# Substitutions in a nanobody against a MerR-type helix-turn-helix protein

The nanobody covered a patch on an HTH MerR-type domain-containing protein from the Bacillus cereus group. This surface comprised a loop running into a short strand, the start of a neighbouring helix, and the end of another helix with its following loop.

Target sequence: MAWMISEFASVGDVTVRTLRYYDKINLLKPSDYTEGGHRLYTKDDLYVLKQIKSFKHLGFSLGEIQNIILQRDIETEDFLRKIHFQKELLLAEQERIAKVLSHMDEMTKKFQKEERVEVALFSSFLQTFIWEKENKEWLEEHFSTDSVRAIIRN

Starting nanobody: QVQLQESGGGLVQAGGSLRLSCTVSGRTSNPLGMGWFRQAAGKGREFVAAMGSYAGDTYHTDSVKGRFTISKDSAKNTMYLQMNSLKPEDTAVYYCAHLVYTGPIRDESRYANWGQGTQVTVSS

Folding the sequences together gives this model.
Amino acid sequence: MAWMISEFASVGDVTVRTLRYYDKINLLKPSDYTEGGHRLYTKDDLYVLKQIKSFKHLGFSLGEIQNIILQRDIETEDFLRKIHFQKELLLAEQERIAKVLSHMDEMTKKFQKEERVEVALFSSFLQTFIWEKENKEWLEEHFSTDSVRAIIRN
Amino acid sequence: QVQLQESGGGLVQAGGSLRLSCTVSGRTSNPLGMGWFRQAAGKGREFVAAMGSYAGDTYHTDSVKGRFTISKDSAKNTMYLQMNSLKPEDTAVYYCAHLVYTGPIRDESRYANWGQGTQVTVSS
């Protein structure tokens, strides 16, 4: 069983552009070709694509995925270190997203009583709020608590 | 350090059969597939047959289709090439190798961990 690139993209739930890129960087190259030189992908190629997608789902870069897949026999400690590092990156991203959601909640509260919202003003408050939250530790180090609260609130 | 070793070669009359074995020793590996190549005296190494690791699909060069069968015994970590209806033009050194990189199954550059080879001689 072999698929032309369009059918393989469909069964693998990826774009043709993605498959051409994977071929270009030697991450996943087709196992065969037609007499006319068109790419043919096999069932074994589909298993490799699924492996790529699984690690991509965990947030690994394509370069990292290539190294993982090409290292057919990896010491457990080395592999778990890679997984742990990726988990720490995801935890940091989770923390960033939580801050963004907090900013959205605060801005919603600030503008919920307004009959109309001027978008430029909303953006200005949001920019100031983000700056103050990102610099909170520095502000608290150099100003009193009441002064910091006045800056952050306004 | 993965090492492949071929065995089962020898001298046989035209029309006869041989079964080649490819045994893996050393560090465990999970190749994308395994394949057989052959090299006749004075010629380059050419693709004979291969098997994918995940789906078990098999591939054969046109000149051996219907005569050669590739198989594996996962418990023994051994790949086999059953060669039937042998012809004098099948005379060559036969090599096994791991398919390491993705790409065309017939492309020698995609294979690594080559064995040292086993001689097959088919007399008329």
């Amino acid at each position: 069983m072999a698929w032309m690139i369009s059918e393989f993209a469909s069964v693998g739930d990826v774009t043709v552009r993605t498959l051409r890129y994977y071929d270009k960087i030697n991450l996943l190259k087709p196992s065969d070709y037609t007499e006319g030189g068109h790419r043919l992908y096999t069932k074994d190629d589909l298993y490799v694509l699924k492996q790529i997608k699984s690690f991509k789902h965990l947030g690994f870069s394509l370069g990292e995925i290539q190294n993982i897949i090409l290292q057919r026999d990896i010491e457990t400690e080395d592999f778990l270190r890679k997984i742990h590092f990726q988990k720490e990156l995801l935890l940091a991203e989770q923390e960033r997203i939580a801050k963004v959601l907090s900013h959205m909640d605060e801005m919603t509260k600030k503008f919920q009583k307004e009959e109309r919202v001027e978008v430029a003003l909303f953006s200005s408050f949001l920019q100031t709020f983000i700056w103050e939250k990102e610099n909170k530790e520095w502000l608290e180090e150099h100003f009193s608590t009441d002064s910091v609260r006045a800056i952050i609130r306004n | 350090q993965v090492q492949l070793q071929e065995s089962g070669g020898g001298l046989v009359q035209a029309g006869g059969s041989l079964r080649l074995s490819c045994t893996v020793s050393g560090r465990t590996s999970n190749p994308l597939g395994m394949g057989w190549f052959r090299q006749a005296a004075g010629k380059g190494r050419e693709f004979v047959a291969a098997m994918g690791s995940y789906a078990g699909d098999t591939y054969h060069t046109d000149s051996v289709k219907g005569r050669f069968t590739i198989s594996k015994d996962s418990a023994k970590n051994t790949m086999y090439l059953q060669m039937n209806s042998l012809k004098p033009e099948d005379t060559a050194v036969y090599y096994c190798a791991h398919l390491v990189y993705t790409g065309p199954i017939r492309d020698e550059s995609r294979y690594a961990n080559w064995g040292q080879g086993t001689q097959v001689t088919v007399s008329s």

Numbering is sequential along each chain, rather than by an antibody scheme. All structures and binding changes were computed for each variant, not measured. Substitutions were always in the binder, and each design was compared with the parent sequence, the best one up to that point.

## Design 1: Tyr101Leu + Ile105Val

In CDR3, Tyr101 packed against target Leu70, and Ile105 made a backbone hydrogen bond with target Ser31. With both substitutions in place, predicted binding was stronger than for the starting sequence, and this became the parent. Val105 kept the bond, Leu101 only grazed Leu70, and binder Asp57 gained hydrogen bonds to target Thr42 and Asp44. The local contacts did not explain the gain.

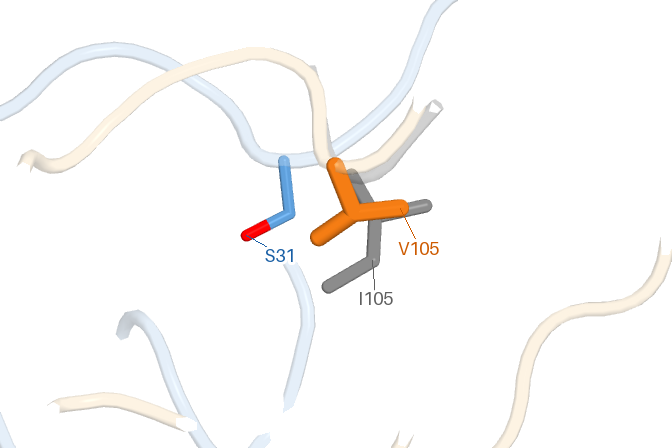
Ile105Val beside target Ser31, with the old side chain gray, the new one orange and the target blue. In every panel, a dashed line is a polar contact in that particular model; the description keeps to bonds found in a majority of the models.

## Design 2: Gly52Trp + Tyr54Met

In CDR2, Gly52 lay at the edge of target Asp44. Tyr54 bonded to Asp44 through its backbone, packed on target Tyr47 and hydrogen-bonded to target Gln51 and Arg72. The pair left the predicted hold much looser, and the parent was kept. The binder could not be placed reliably. Tryptophan may have been too bulky, although losing the tyrosine could also have contributed.

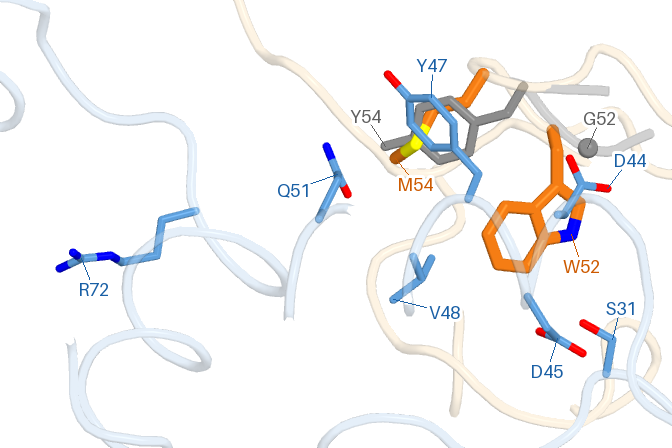
Gly52Trp and Tyr54Met with target residues including Asp44, Tyr47, Gln51 and Arg72.

## Design 3: Asp57Ser + Gly103Ser

Asp57 in CDR2 hydrogen-bonded to target Thr42, Lys43 and Asp44, despite sharing the charge of the last. Gly103 in CDR3 paired backbone to backbone with target Lys29. The computed effect was a far looser hold, so neither substitution was retained. No dependable binding geometry emerged. Possibly the close backbone pairing required glycine, or the aspartate's bonds were missed.

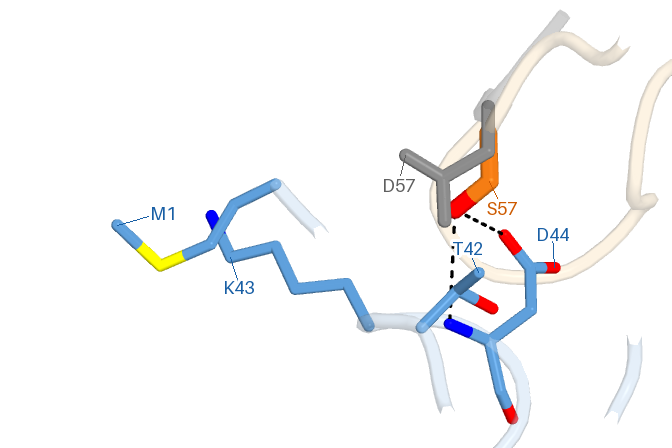
Asp57Ser with target Met1, Thr42, Lys43 and Asp44.

## Design 4: Asn30Gln + Ala55Ser

The backbone of Asn30 in CDR1 bonded to target Arg72. Ala55 in CDR2 packed on target Lys43 and Tyr47, with a backbone bond to Asp44. The modelled association seemed to deteriorate, and the parent stood. Both backbone bonds survived. Ser55 added a bond to Asp44 but lost the packing, while binder Tyr54 and Asp57 lost hydrogen bonds. The hydroxyl may have disturbed its neighbours, though Gln30 could not be excluded as the cause.

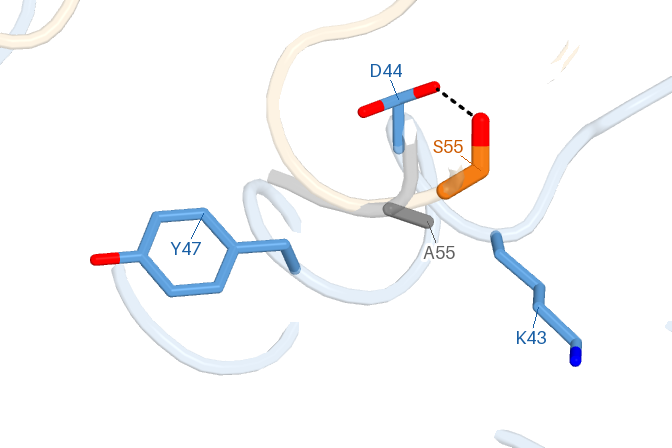
Ala55Ser with target Lys43, Asp44 and Tyr47.

## Design 5: Leu99Lys + Pro104Arg

In CDR3, Leu99 had no lasting target contact, and Pro104 packed on target Tyr33. With these substitutions, binding was predicted to be stronger, and the design became the parent. Lys99 also stayed clear of the target. Arg104 kept the packing and added a backbone bond with target Pro30, although binder Asp57 lost several bonds. Proline has no amide hydrogen to donate, so replacing it plausibly extended the backbone pairing.

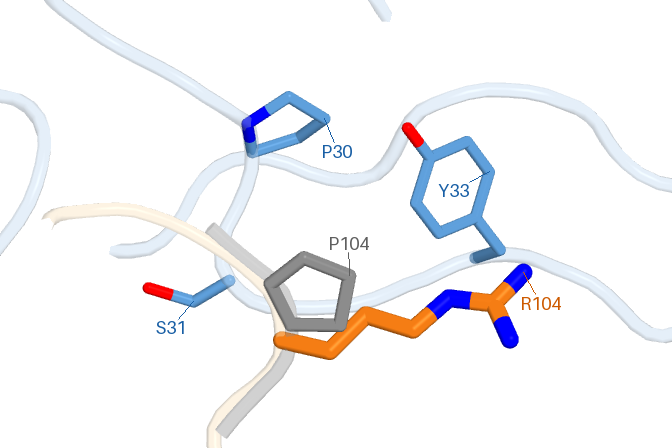
Pro104Arg with target Pro30, Ser31 and Tyr33.

## Design 6: Gly52Leu + Arg104Ser

Gly52 scarcely reached target Asp44, while Arg104 contacted target Pro30 and Tyr33. The substitutions tightened the predicted hold, and both were carried forward. Leu52 packed on target Thr42 and Asp44, and Ser104 preserved the arginine's contacts. Binder Tyr59 gained packing on target Asp32, while binder Arg27 lost its salt bridge to target Asp73 and Tyr54 its bond to target Gln51. Leucine probably filled space that glycine had left empty.

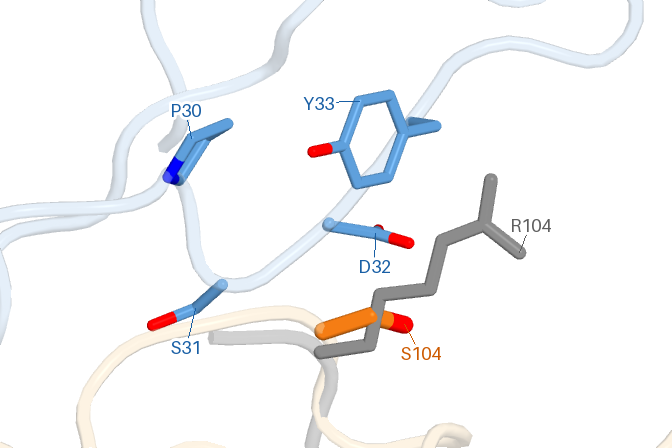
Arg104Ser with target Pro30, Ser31, Asp32 and Tyr33.

## Design 7: Tyr54Gly + Lys99Arg

Tyr54 packed on target Asp44 and Tyr47, and Lys99 brushed target Ser31. The result was a looser computed hold, and the parent was kept. Gly54 retained only the backbone bond to Asp44. Arg99 hydrogen-bonded to Ser31 and the salt bridge from binder Arg27 returned, but these apparently did not make up for the lost packing against the helix.

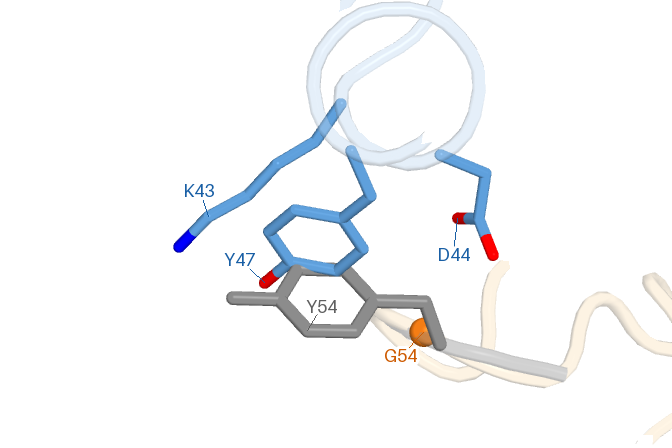
Tyr54Gly with target Lys43, Asp44 and Tyr47.

## Design 8: Ser53Ile + Thr102Ser

Ser53 in CDR2 made a backbone bond to target Asp44. Thr102 in CDR3 bonded to the backbone of target Leu27 and Lys29 and packed on Leu28, Lys29 and Val48. The predicted association seemed to weaken, and the design was dropped. Ile53 kept its bond, but Ser102 retained only the bond to Lys29, and binder Gly103 lost its backbone pairing. Threonine's methyl group may have helped seat the loop.

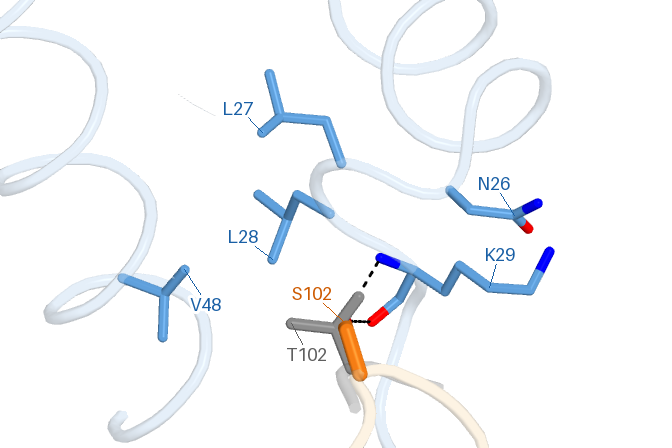
Thr102Ser with target Leu27, Leu28, Lys29 and Val48.

## Design 9: Leu52His + Arg110Asp

Leu52 packed on target Thr42 and Asp44, while Arg110 in CDR3 lightly touched target Asn26 and Lys29. With this pair, predicted binding was far weaker, and the parent remained. His52 kept the packing and bonded to target Ser31, on which binder Val105 no longer packed. Asp110 made no stable contact. The contacts poorly explained so large a loss, though burying a polar ring or reversing a CDR3 charge might have been costly.

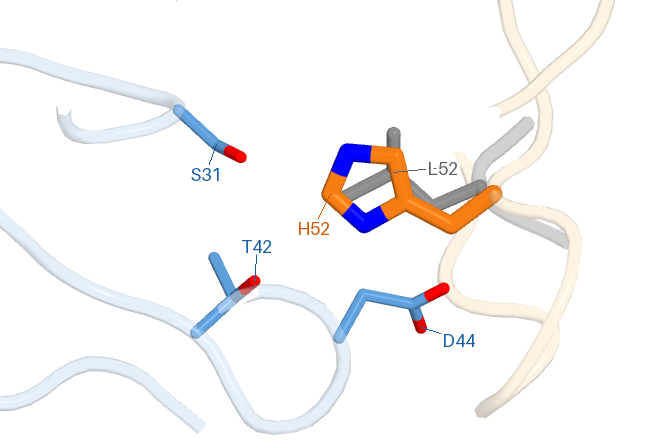
Leu52His with target Ser31, Thr42 and Asp44.

## Design 10: Leu101Tyr + Thr102Ser

Leu101 grazed target Leu70, and Thr102 sat against target Leu27, Leu28, Lys29 and Val48. The substitutions left the modelled hold about as it was, and the parent was kept. Tyr101 packed on Leu70. Ser102 kept its Leu28 packing and Lys29 bond, but the Gly103 pairing was again lost. Serine was therefore tolerated in this setting, perhaps because the tyrosine compensated.

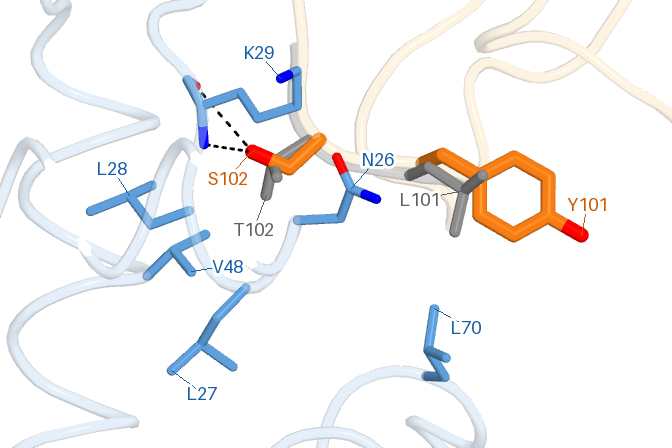
Leu101Tyr and Thr102Ser with target residues including Leu28, Lys29, Val48 and Leu70.

## Design 11: Leu52Gly + Thr102Val

Leu52 rested on target Thr42 and Asp44, and Thr102 bonded to the backbone of target Leu27 and Lys29. The predicted effect was a looser hold, so the design was set aside. Gly52 gave up the packing. Val102 packed on target Asn26 and Lys29 but had no hydroxyl for bonding. Binder Ser53 and Gly103 lost their backbone bonds, although Asp57 regained several bonds. Either substitution could have caused the decline.

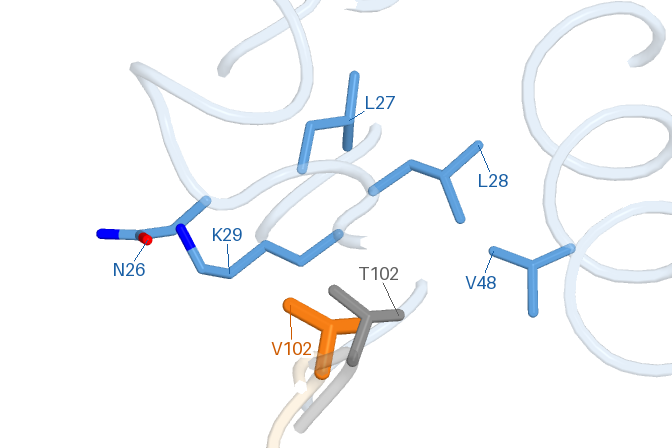
Thr102Val with target Asn26, Leu27, Leu28, Lys29 and Val48.

## Design 12: Tyr54Arg + Ser104Leu

Tyr54 packed on target Asp44 and Tyr47, and Ser104 contacted target Pro30 and Tyr33. The computed association seemed to hold, and the parent was unchanged. Both new residues kept those contacts, with Arg54 also reaching target Lys43 and Leu104 target Asp32. Nearby CDR1 and CDR2 contacts were reshuffled. Arginine's long side chain apparently could stand in for the aromatic ring.

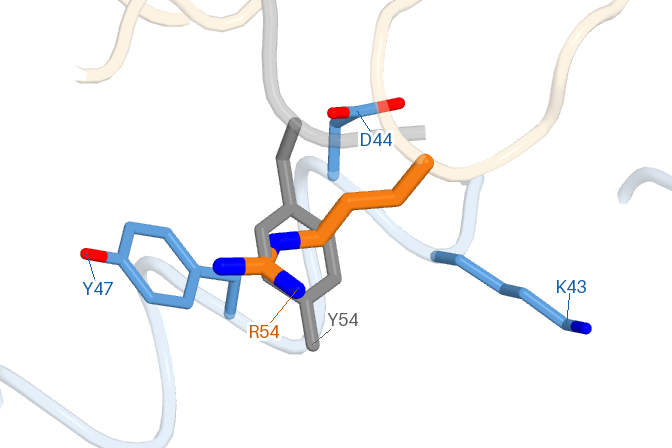
Tyr54Arg with target Lys43, Asp44 and Tyr47.

## Design 13: Arg27Ala + Ser53Leu

Arg27 in CDR1 made only glancing contact with target Asp73, and Ser53 bonded to target Asp44 through its backbone. With both replaced, predicted binding was about the same, and the parent stayed. Ala27 had no persistent contact, and Leu53 kept the bond. Neither original side chain appeared to contribute much.

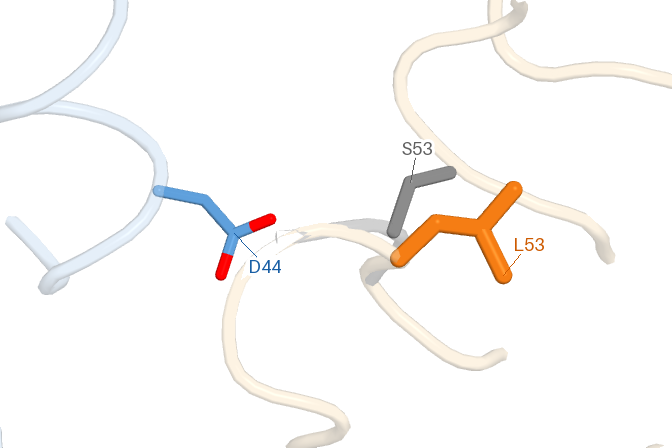
Ser53Leu beside target Asp44.

## Design 14: Leu32Asp + Val105Tyr

Binder Leu32 in CDR1 packed on target Arg72, and Val105 packed and paired with target Ser31. The substitutions left the predicted hold far looser and were discarded. The new aspartate hardly reached Arg72, and binder Asn30 lost its bond there. Tyr105 kept the Ser31 contacts and added packing and a bond to target Asp32, from which binder Tyr59 withdrew. Charge in place of a hydrophobic residue may have unsettled CDR1, or the tyrosine may have crowded its neighbour.

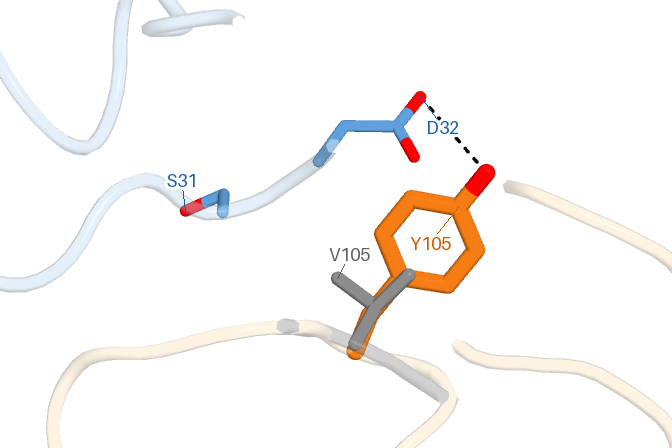
Val105Tyr with target Ser31 and Asp32.

## Design 15: Tyr59Lys + Gly103Trp

Tyr59 in CDR2 packed on target Asp32, and Gly103 paired with the backbone of target Lys29. The modelled hold became much looser, and the parent was retained. The binder's placement was too uncertain to assign contacts. As in design 3, a side chain at 103 may have obstructed the pairing, though neither design changed this position alone.

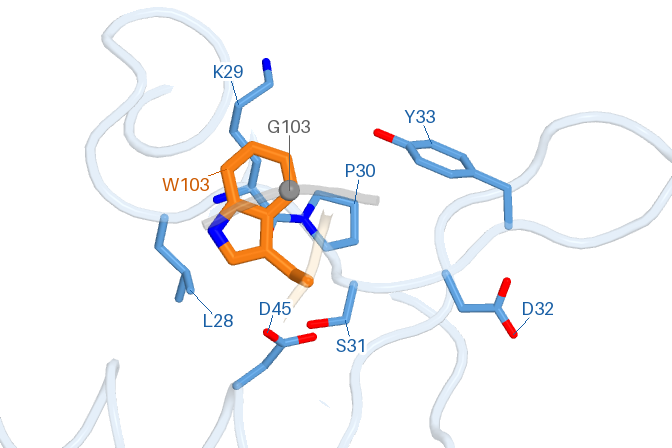
Gly103Trp laid onto the parent's pose, with target residues including Lys29, Pro30, Ser31 and Tyr33.

## Design 16: Leu101Phe + Thr102Gly

Leu101 lay at the fringe of target Leu70, while Thr102 bonded and packed around target Leu28 and Lys29. The predicted association seemed to deteriorate sharply, and the design was dropped. Phe101 found no steady partner, Gly102 barely met Lys29, and the Gly103 pairing disappeared. Binder Arg110 moved against the like-charged Lys29. Removing the whole side chain at 102 probably cost the loop its anchor.

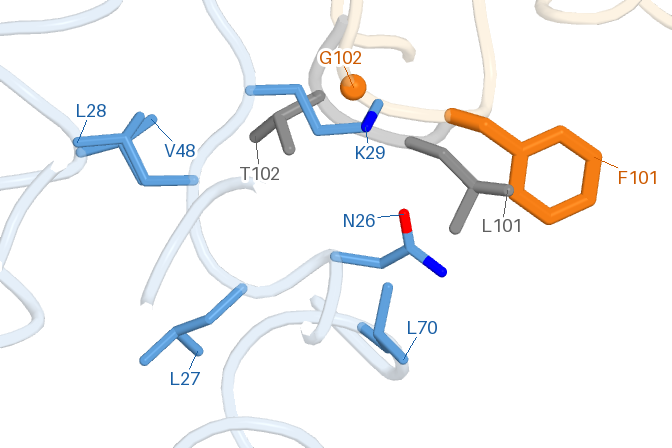
Leu101Phe and Thr102Gly with target residues including Leu28, Lys29, Val48 and Leu70.

## Design 17: Ala55Gly + Ser104Asn

Ala55 packed on target Lys43 and bonded to Asp44, and Ser104 contacted target Pro30 and Tyr33. With these substitutions, computed binding was about the same, and the parent stood. Gly55 kept only its backbone bond, Asn104 kept both contacts, and binder Thr102 lost its bond to target Leu27. Both positions seemed to work mainly through their backbones.

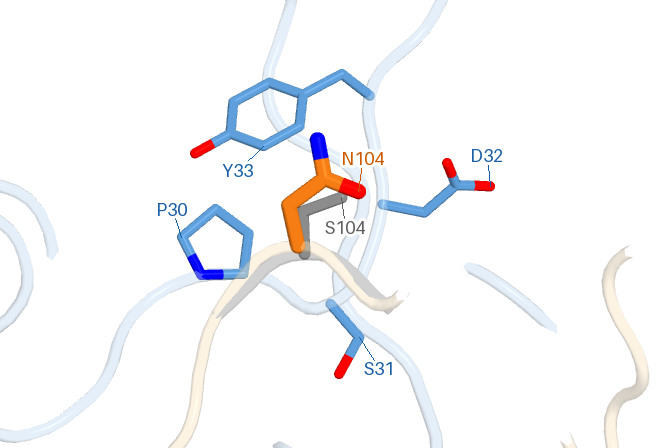
Ser104Asn with target Pro30, Ser31, Asp32 and Tyr33.

## Design 18: Asp57Arg + Tyr59Glu

Asp57 sat near the like-charged target Asp44, and Tyr59 packed on target Asp32. The pair left the predicted hold much looser and was not kept. Arg57 only skimmed target Asp32, Thr42 and Asp44, forming no salt bridge, and Glu59 made no lasting contact. Binder Leu52, Ser53 and Ser104 each lost a contact. As in design 15, losing the ring at 59 may have mattered, here perhaps compounded by repulsion from Asp32.

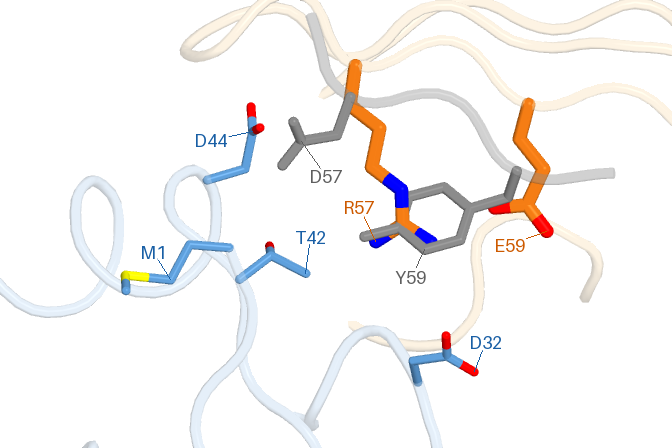
Asp57Arg and Tyr59Glu with target Met1, Asp32, Thr42 and Asp44.

## The final sequence

Design 6 was the best overall, carrying Gly52Leu + Leu99Lys + Tyr101Leu + Pro104Ser + Ile105Val. Its predicted binding was far stronger than that of the starting nanobody, and its interface was modelled with confidence.

Final nanobody: QVQLQESGGGLVQAGGSLRLSCTVSGRTSNPLGMGWFRQAAGKGREFVAAMLSYAGDTYHTDSVKGRFTISKDSAKNTMYLQMNSLKPEDTAVYYCAHKVLTGSVRDESRYANWGQGTQVTVSS

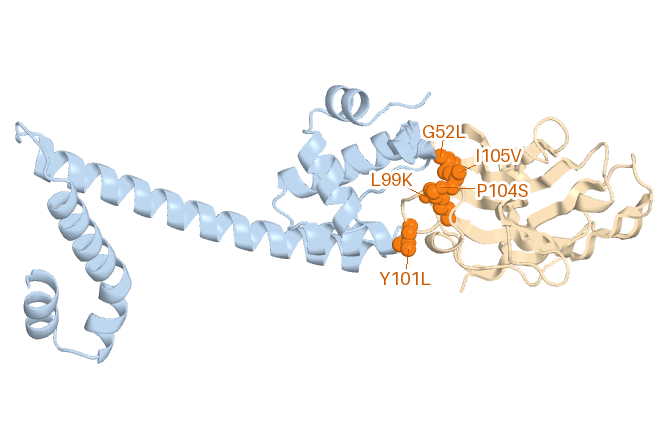
The final complex, with the target pale blue, the binder pale orange and side chains that differ from the start as orange spheres.

## What the predictions favored against this target

Most preferences were inferred from paired substitutions. The predictions favored CDR3 positions 103 to 105 pairing backbone to backbone with target Lys29, Pro30 and Ser31. This suited glycine at 103, a non-proline residue at 104 (serine, arginine, leucine and asparagine all served) and a compact valine at 105. Threonine at 102 supplied both a hydroxyl for the target backbone and packing against Leu28 and Val48. Binder Arg106, never varied, formed a salt bridge with target Asp32.

In CDR2, the predictions favored backbone bonds from positions 53 to 55 to target Asp44, leucine at 52 against Thr42 and Asp44, and a long or aromatic side chain at 54 against Tyr47, with both tyrosine and arginine serving. They also favored keeping Asp57 and Tyr59, and binder Leu32 against target Arg72. The arginine at 27 appeared dispensable.

Substitutions to avoid, on these predictions, were rings at 52, glycine at 54 or 102, any side chain at 103, and charge at 32 or 59. Extra hydrogen bonds or opposite charges did not by themselves bring better predicted binding.